The surface that this minibinder covered on arsenate reductase from Pseudomonadota was a patch of helix ends and the loops leading out of them. It offered a few hydrophobic side chains, several charged ones, and stretches of backbone open to hydrogen bonding.

Target sequence: MNILVLCTGNSARSILLESILNTESVGRVRAFSAGSQPAGQVHPQSLKLLEEKGHDITHARSKSWDEFAADDAPLMDIVITVCGSAAEETCPVWPGAPVRSHWGIEDPARAPESEWETAFNEAYDKLERRALALLDMNFETMEQGELKATLDRIGQMD

Starting binder, 64 residues: SREEERRLEREIRETEEEMRALVRQGLADSANPRRWRELARILRALRAELRRARRERERREAAQ

Backbone model:
């Protein structure tokens, strides 16, 4: 099942959730991430934290969401926004009409650099709890209405 | 030790293979989410143990 994770810069929150889903799903999910206004680089604290947690960071990339609206893009089953601005922005029409949900969390990159380790760990832990809650279910067999309701409920987890 | 790391690497691969087998047997047909959760917990613990073992070896080699 293909999941696209969106954030404005595609450098922190969306990179973290993409990595968690790909690592923890053991092939149930192919996760991707993109941004409406990509920063062009993955945040250094994202890379540091993901490596410390044992994720493969060699393919982490900040990229435009236009890549996933193209005719040759993989079809997404689910689209998750993790920042408020991405949820409010006019996004492309996604091929395949994926189920959409908002899993917003505070931007850890707004913290002072001296607090990045704490802020990024907190963001990671919230996103991990949400990802594991989803993977603890047979969400792949849910009807779209039930899937939407389930995703929205998970997005309210702290 | 390198022997401990190889053992952990093998156990990780075996755990991942069992989880992939659960997926192939059909989460759509009648997956066992309790077994998935158990294996996922075991896999996270094994990965953490391997990371600790690798860090310990790297520290010993750096001290030489």
């Amino acid at each position: 099942m293909n999941i696209l994770v969106l954030c404005t810069g595609n450098s922190a929150r969306s990179i973290l959730l993409e990595s968690i889903l790909n690592t923890e799903s053991v092939g149930r999910v192919r996760a991707f991430s993109a941004g409406s206004q990509p920063a062009g680089q993955v945040h250094p604290q994202s890379l540091k934290l993901l490596e410390e947690k044992g994720h493969d960071i060699t393919h982490a990339r900040s990229k435009s969401w236009d890549e996933f609206a193209a005719d040759d893009a993989p079809l997404m089953d689910i689209v998750i926004t993790v920042c408020g601005s991405a949820a409010e922005e006019t996004c492309p029409v996604w091929p395949g009409a994926p189920v959409r949900s908002h899993w917003g969390i505070e931007d850890p990159a707004r913290a002072p650099e001296s607090e990045w380790e704490t802020a990024f760990n907190e963001a990671y832990d919230k996103l991990e709890r949400r990802a594991l809650a989803l993977l603890d279910m047979n969400f792949e067999t849910m009807e779209q209405g039930e899937l939407k309701a389930t995703l929205d409920r998970i997005g309210q987890m702290d | 030790s390198r022997e401990e790391e190889r053992r952990l690497e093998r156990e990780i691969r075996e755990t991942e293979e069992e989880m992939r087998a659960l997926v192939r047997q059909g989460l759509a047909d009648s997956a066992n989410p309790r077994r998935w959760r158990e294996l996922a917990r075991i896999l996270r613990a094994l990965r953490a143990e391997l990371r600790r073992a690798r860090r310990e070896r790297e520290r010993r080699e750096a001290a030489q």

All structures and outcomes here came from computational prediction, and none was measured in an experiment.

At the start, the binder's first helix laid E16 and M19 against target V26, while V23 and the loop residue L27 rested on target R28. The second helix presented W36, R37, R44 and R51, spanning the site from target D136 to K53. Each variant was made from and compared with the reference, the best design so far, initially the starting binder.

W36->E, in the second helix, sent computed binding far down and was discarded. The tryptophan had lain against target S25, V26 and R28 and hydrogen-bonded to the backbone of L135. With glutamate, the binder could not be placed reliably. A small, charged side chain probably could not replace a broad ring bridging two segments of the target.

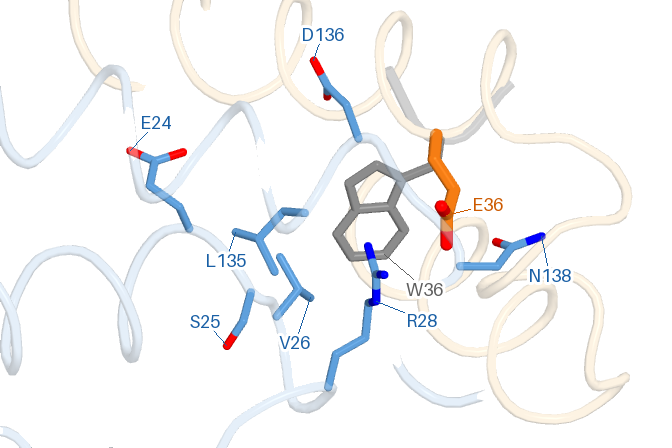
W36->E laid onto the earlier pose near target S25, V26, R28 and L135, with the old side chain gray, the new one orange and target residues blue. Here and below, any dashes link polar atoms that lie close in one sampled model; the discussion ignores those that don't recur across predictions.

V23->E, in the first helix, was expected to give a much weaker binder and was dropped. Valine had sat against target R28, and the variant had no dependable pose. Although glutamate can pair with arginine, this spot may have suited only a compact, uncharged side chain.

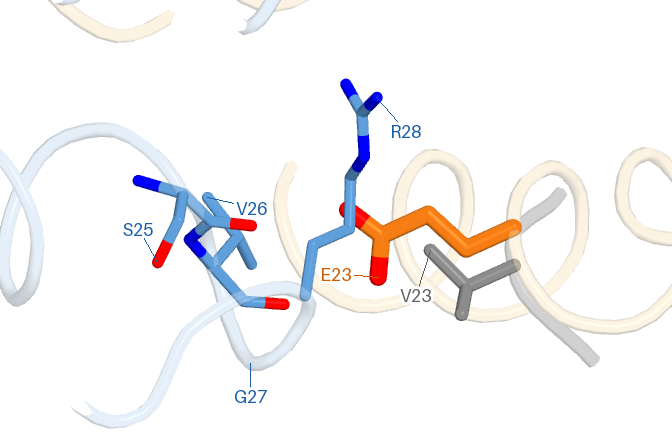
V23->E laid onto the earlier pose, beside target V26, G27 and R28.

R47->H, in the second helix, was computed to be highly unfavorable and was not kept. The arginine had only grazed target T23 and E24, yet histidine left the binder's placement uncertain. Such light contacts did not explain so large a loss.

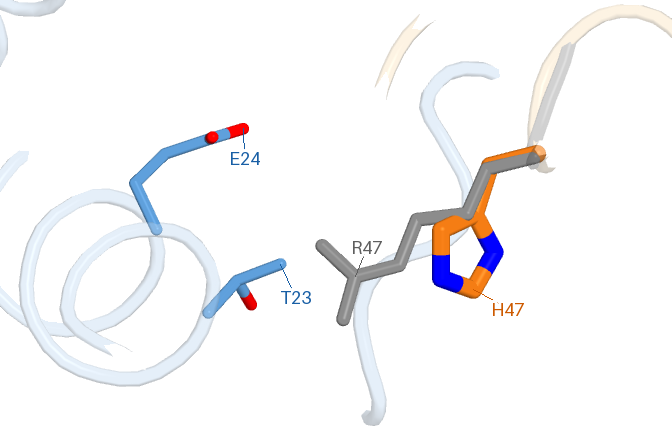
R47->H overlaid on the earlier pose, with target T23 and E24.

With P33->Q, near the start of the second helix, computed binding rose sharply, and the variant became the reference. Proline had hardly reached target D136 and N138, whereas glutamine hydrogen-bonded to the backbone of M137 and leaned on N138. Binder R20 also gained contact with target V26, and binder V23 with target G27, though W36 lost its hydrogen bond to target L135. The longer side chain plausibly helped by engaging a loop that proline could not reach well.

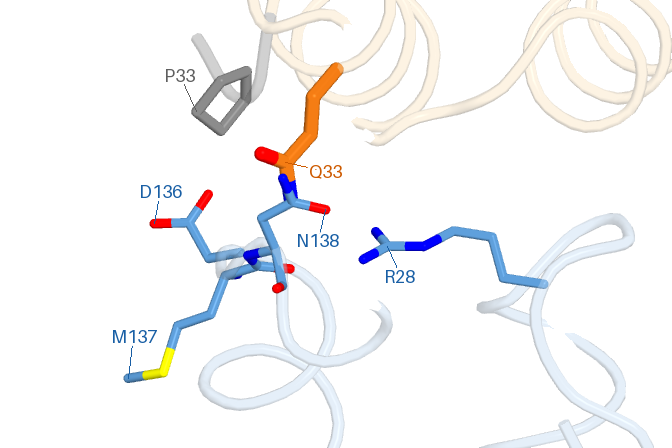
P33->Q beside target D136, M137 and N138.

R20->E, in the first helix, left computed binding about the same, so the reference stood. Arginine had rested on target V26, while glutamate only brushed V26 and G27. Neither that contact nor the positive charge seemed essential.

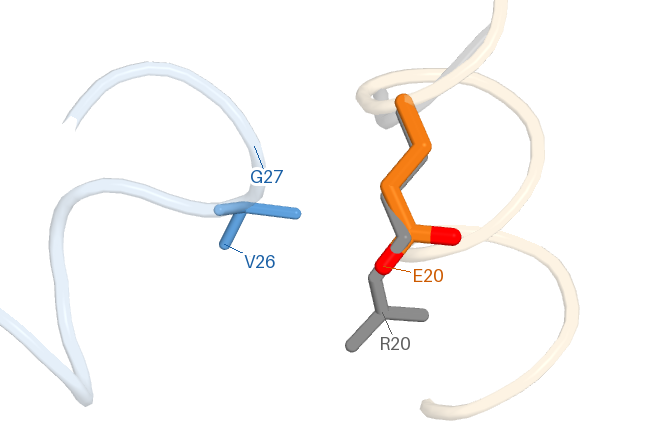
R20->E near target V26 and G27.

W36->N + R47->N was expected to be a far weaker binder and was set aside. Tryptophan's contacts with target S25, R28 and L135 shrank to a faint touch on L135. Binder R47, which in this reference hydrogen-bonded to the backbone of target T23, gave way to an asparagine lying against G54, and the binder took a different pose. Either shortened side chain could have been responsible, since both positions had already proved sensitive.

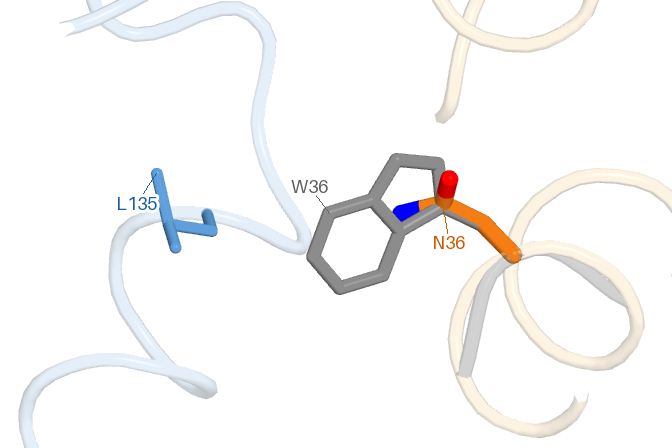
W36->N near target L135, with the old binder laid onto the new pose.

R37->K, in the second helix, was computed to be neutral and was not adopted. Lysine kept arginine's contact with target D136 and the hydrogen bond to its backbone, and added a hydrogen bond to N138. Either long, positive side chain appeared able to serve beside this acidic residue.

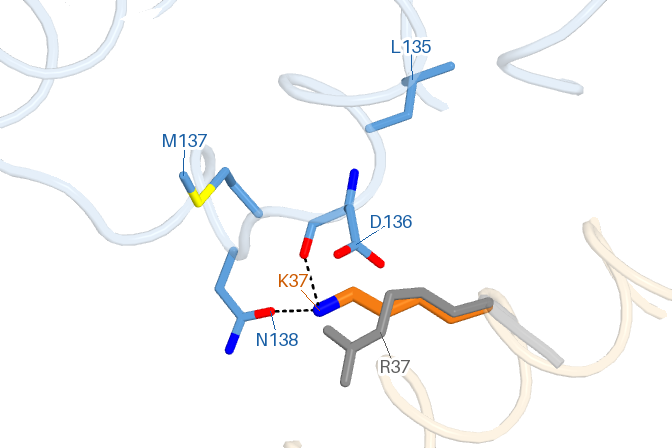
R37->K with target D136 and N138.

After R51->Y, farther along the second helix, computed binding fell steeply, and arginine stayed. It had lain along target K53 and hydrogen-bonded to its backbone, whereas tyrosine met E52 instead. The rigid ring probably could not reproduce the backbone bond made by a flexible arginine.

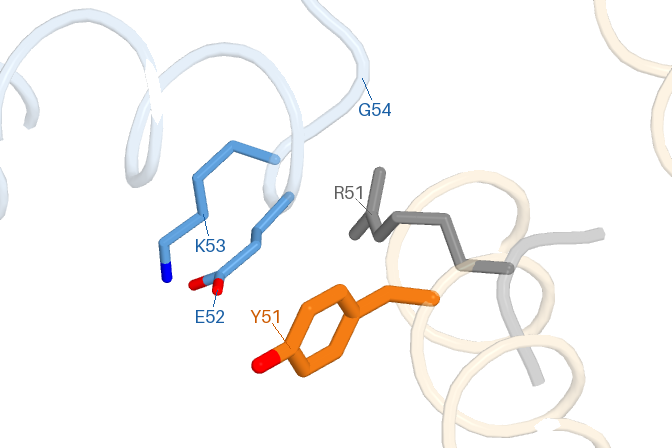
R51->Y beside target E52, K53 and G54.

R47->Y was computed to be strongly unfavorable and was rejected. The reference's hydrogen bond to the backbone of target T23 gave way to a complex that could not be modelled with confidence. Taken with the histidine result, this suggested that a polar ring was no substitute for arginine's reach and charged tip.

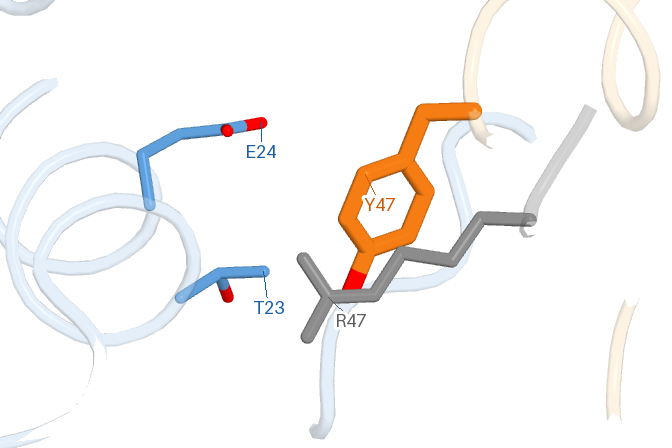
R47->Y next to target T23 and E24.

A28->H, in the loop between the binder's helices, made no real difference to computed binding, and alanine was retained. Both residues merely skimmed target N138 and T141, as might be expected at a roomy edge of the interface. A salt bridge appeared between binder R44 and target E24 without a net benefit.

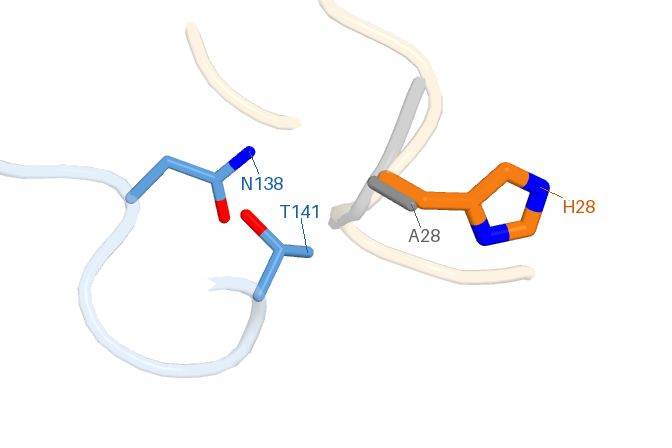
A28->H near target N138 and T141.

M19->L + R20->E was expected to be a weaker binder and was not carried forward. Leucine still met target V26, as methionine had, but position 20 kept only a glancing contact and binder E16 lost its hold on V26. Because R20->E alone had been neutral, the loss pointed to leucine, by itself or in combination. Its branched shape may have fitted around the valine less well than flexible methionine.

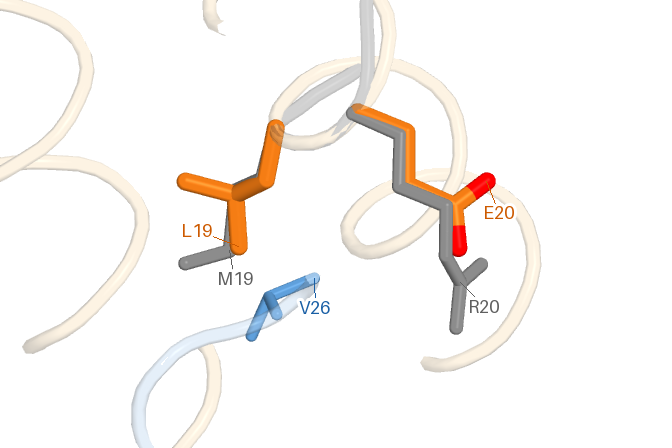
M19->L + R20->E around target V26.

R37->H + R44->Y lowered computed binding greatly, leaving the reference in place. Binder R37 had hydrogen-bonded to the backbone of target D136, and R44 had lain across target E24 and L132. No trustworthy pose emerged for the variant. Removing two long, positive side chains near acidic residues was a plausible cause, but their shares could not be separated.

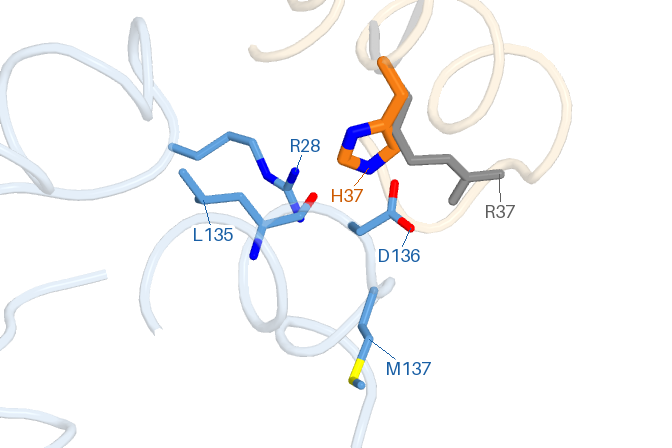
R37->H laid onto the earlier pose, near target L135, D136 and M137.

E16->K + R20->Q, both in the first helix, was computed to be very unfavorable and was abandoned. Both positions touched target V26 before and after, so the contacts offered no explanation. The earlier tolerance at position 20 cast suspicion on the charge reversal at 16, which was not tested alone.

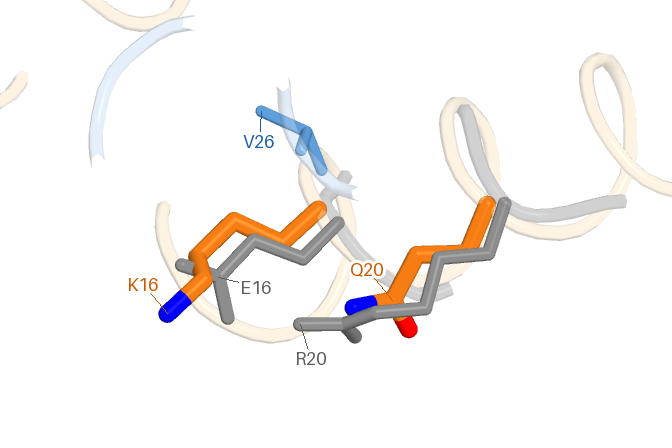
E16->K + R20->Q beside target V26.

R24->E + Q33->F was expected to be a stronger binder and became the reference. Position 24, in the first helix, had no lasting target contact with either side chain. Phenylalanine gave up glutamine's hydrogen bond to the backbone of target M137 but spread across R28, D136, M137 and N138, while binder L27 gained contact with target E140. A ring covering both target loops was the likelier source of the gain, although an indirect effect of the new charge at 24 could not be excluded.

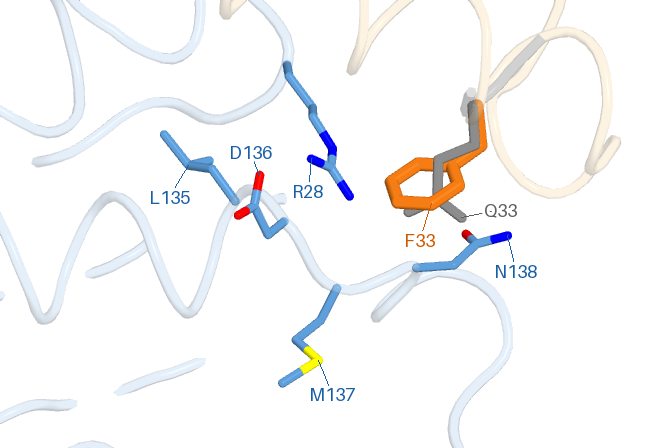
Q33->F among target R28, D136, M137 and N138.

Under V23->T, computed binding held about level, and valine remained. Threonine sat against target R28 just as valine had. The two have similar branched shapes, so the contrast with glutamate suggested that this position tolerated some polarity if the side chain stayed small and uncharged.

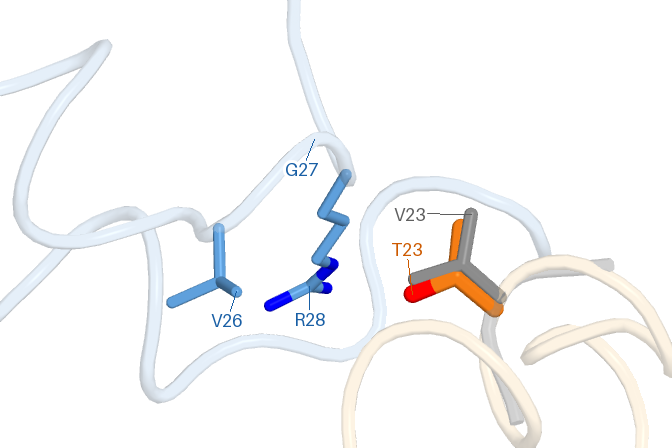
V23->T with target V26, G27 and R28.

E16->V + F33->Q brought computed binding down and was not kept. Valine preserved the contact with target V26. Glutamine hydrogen-bonded to target R28, N138 and E140, but of the ring's broad packing only that against N138 survived, and binder L27 lost target E140. Binder R44 traded its packing against target E24 for salt bridges with E24 and E128. The added polar bonds did not compensate, which fitted a preference for the ring at 33, though the substitution at 16 may also have contributed.

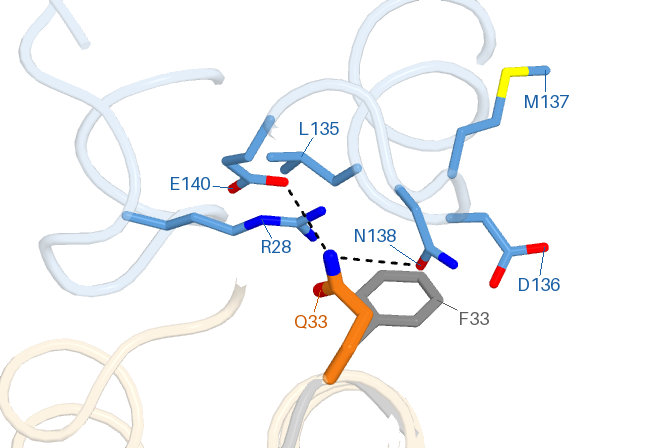
F33->Q near target R28, N138 and E140.

L27->T, in the binder's loop, was computed to have little effect, and leucine stayed. Threonine remained against target R28 and replaced leucine's packing against E140 with a hydrogen bond, while the backbone of binder A28 gained one to target N138. Polar and nonpolar contacts seemed to trade about evenly here.

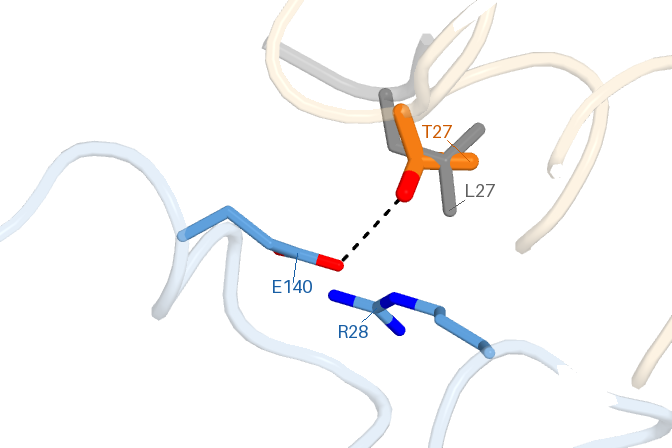
L27->T beside target R28 and E140.

The best design overall carried R24->E + P33->F relative to the start, with position 33 having passed through glutamine. It was expected to be a far stronger binder than the starting design, and its confidently predicted interface also included a salt bridge from binder R41 to target D136.

Final binder: SREEERRLEREIRETEEEMRALVEQGLADSANFRRWRELARILRALRAELRRARRERERREAAQ

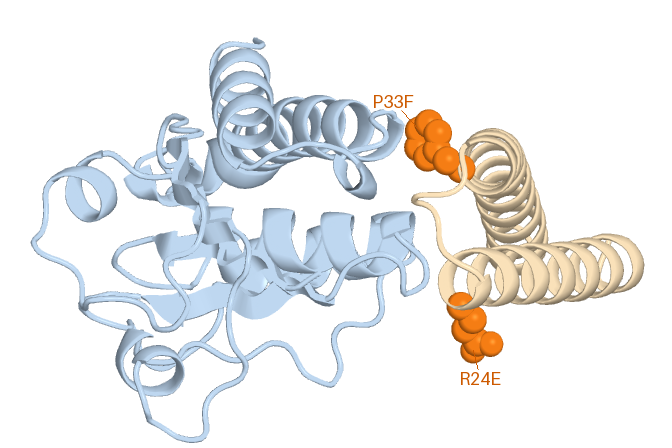
The whole final complex, with the target pale blue, the binder pale orange and side chains that differ from the start as orange spheres.

Taken together, the predictions favored a binder with large aromatic side chains between the target's R28 loop and its L135 to N138 stretch: tryptophan at 36 and, with less certainty, phenylalanine at 33, where glutamine also far outdid proline. Along the second helix they favored long, positive hydrogen-bond donors reaching the target's backbone, with arginine or lysine at 37 for D136, arginine at 47 for T23 and arginine at 51 for K53. Binder R41 and R44 faced acidic residues but were not tested alone. On the first helix, the predictions supported compact valine or threonine at 23 and, more tentatively, keeping E16 and M19 around target V26. Binder positions 20, 27 and 28 tolerated the single substitutions tried. The changes to avoid were a small polar residue at 36, glutamate at 23, and rings in place of the arginines that bonded to the target's backbone.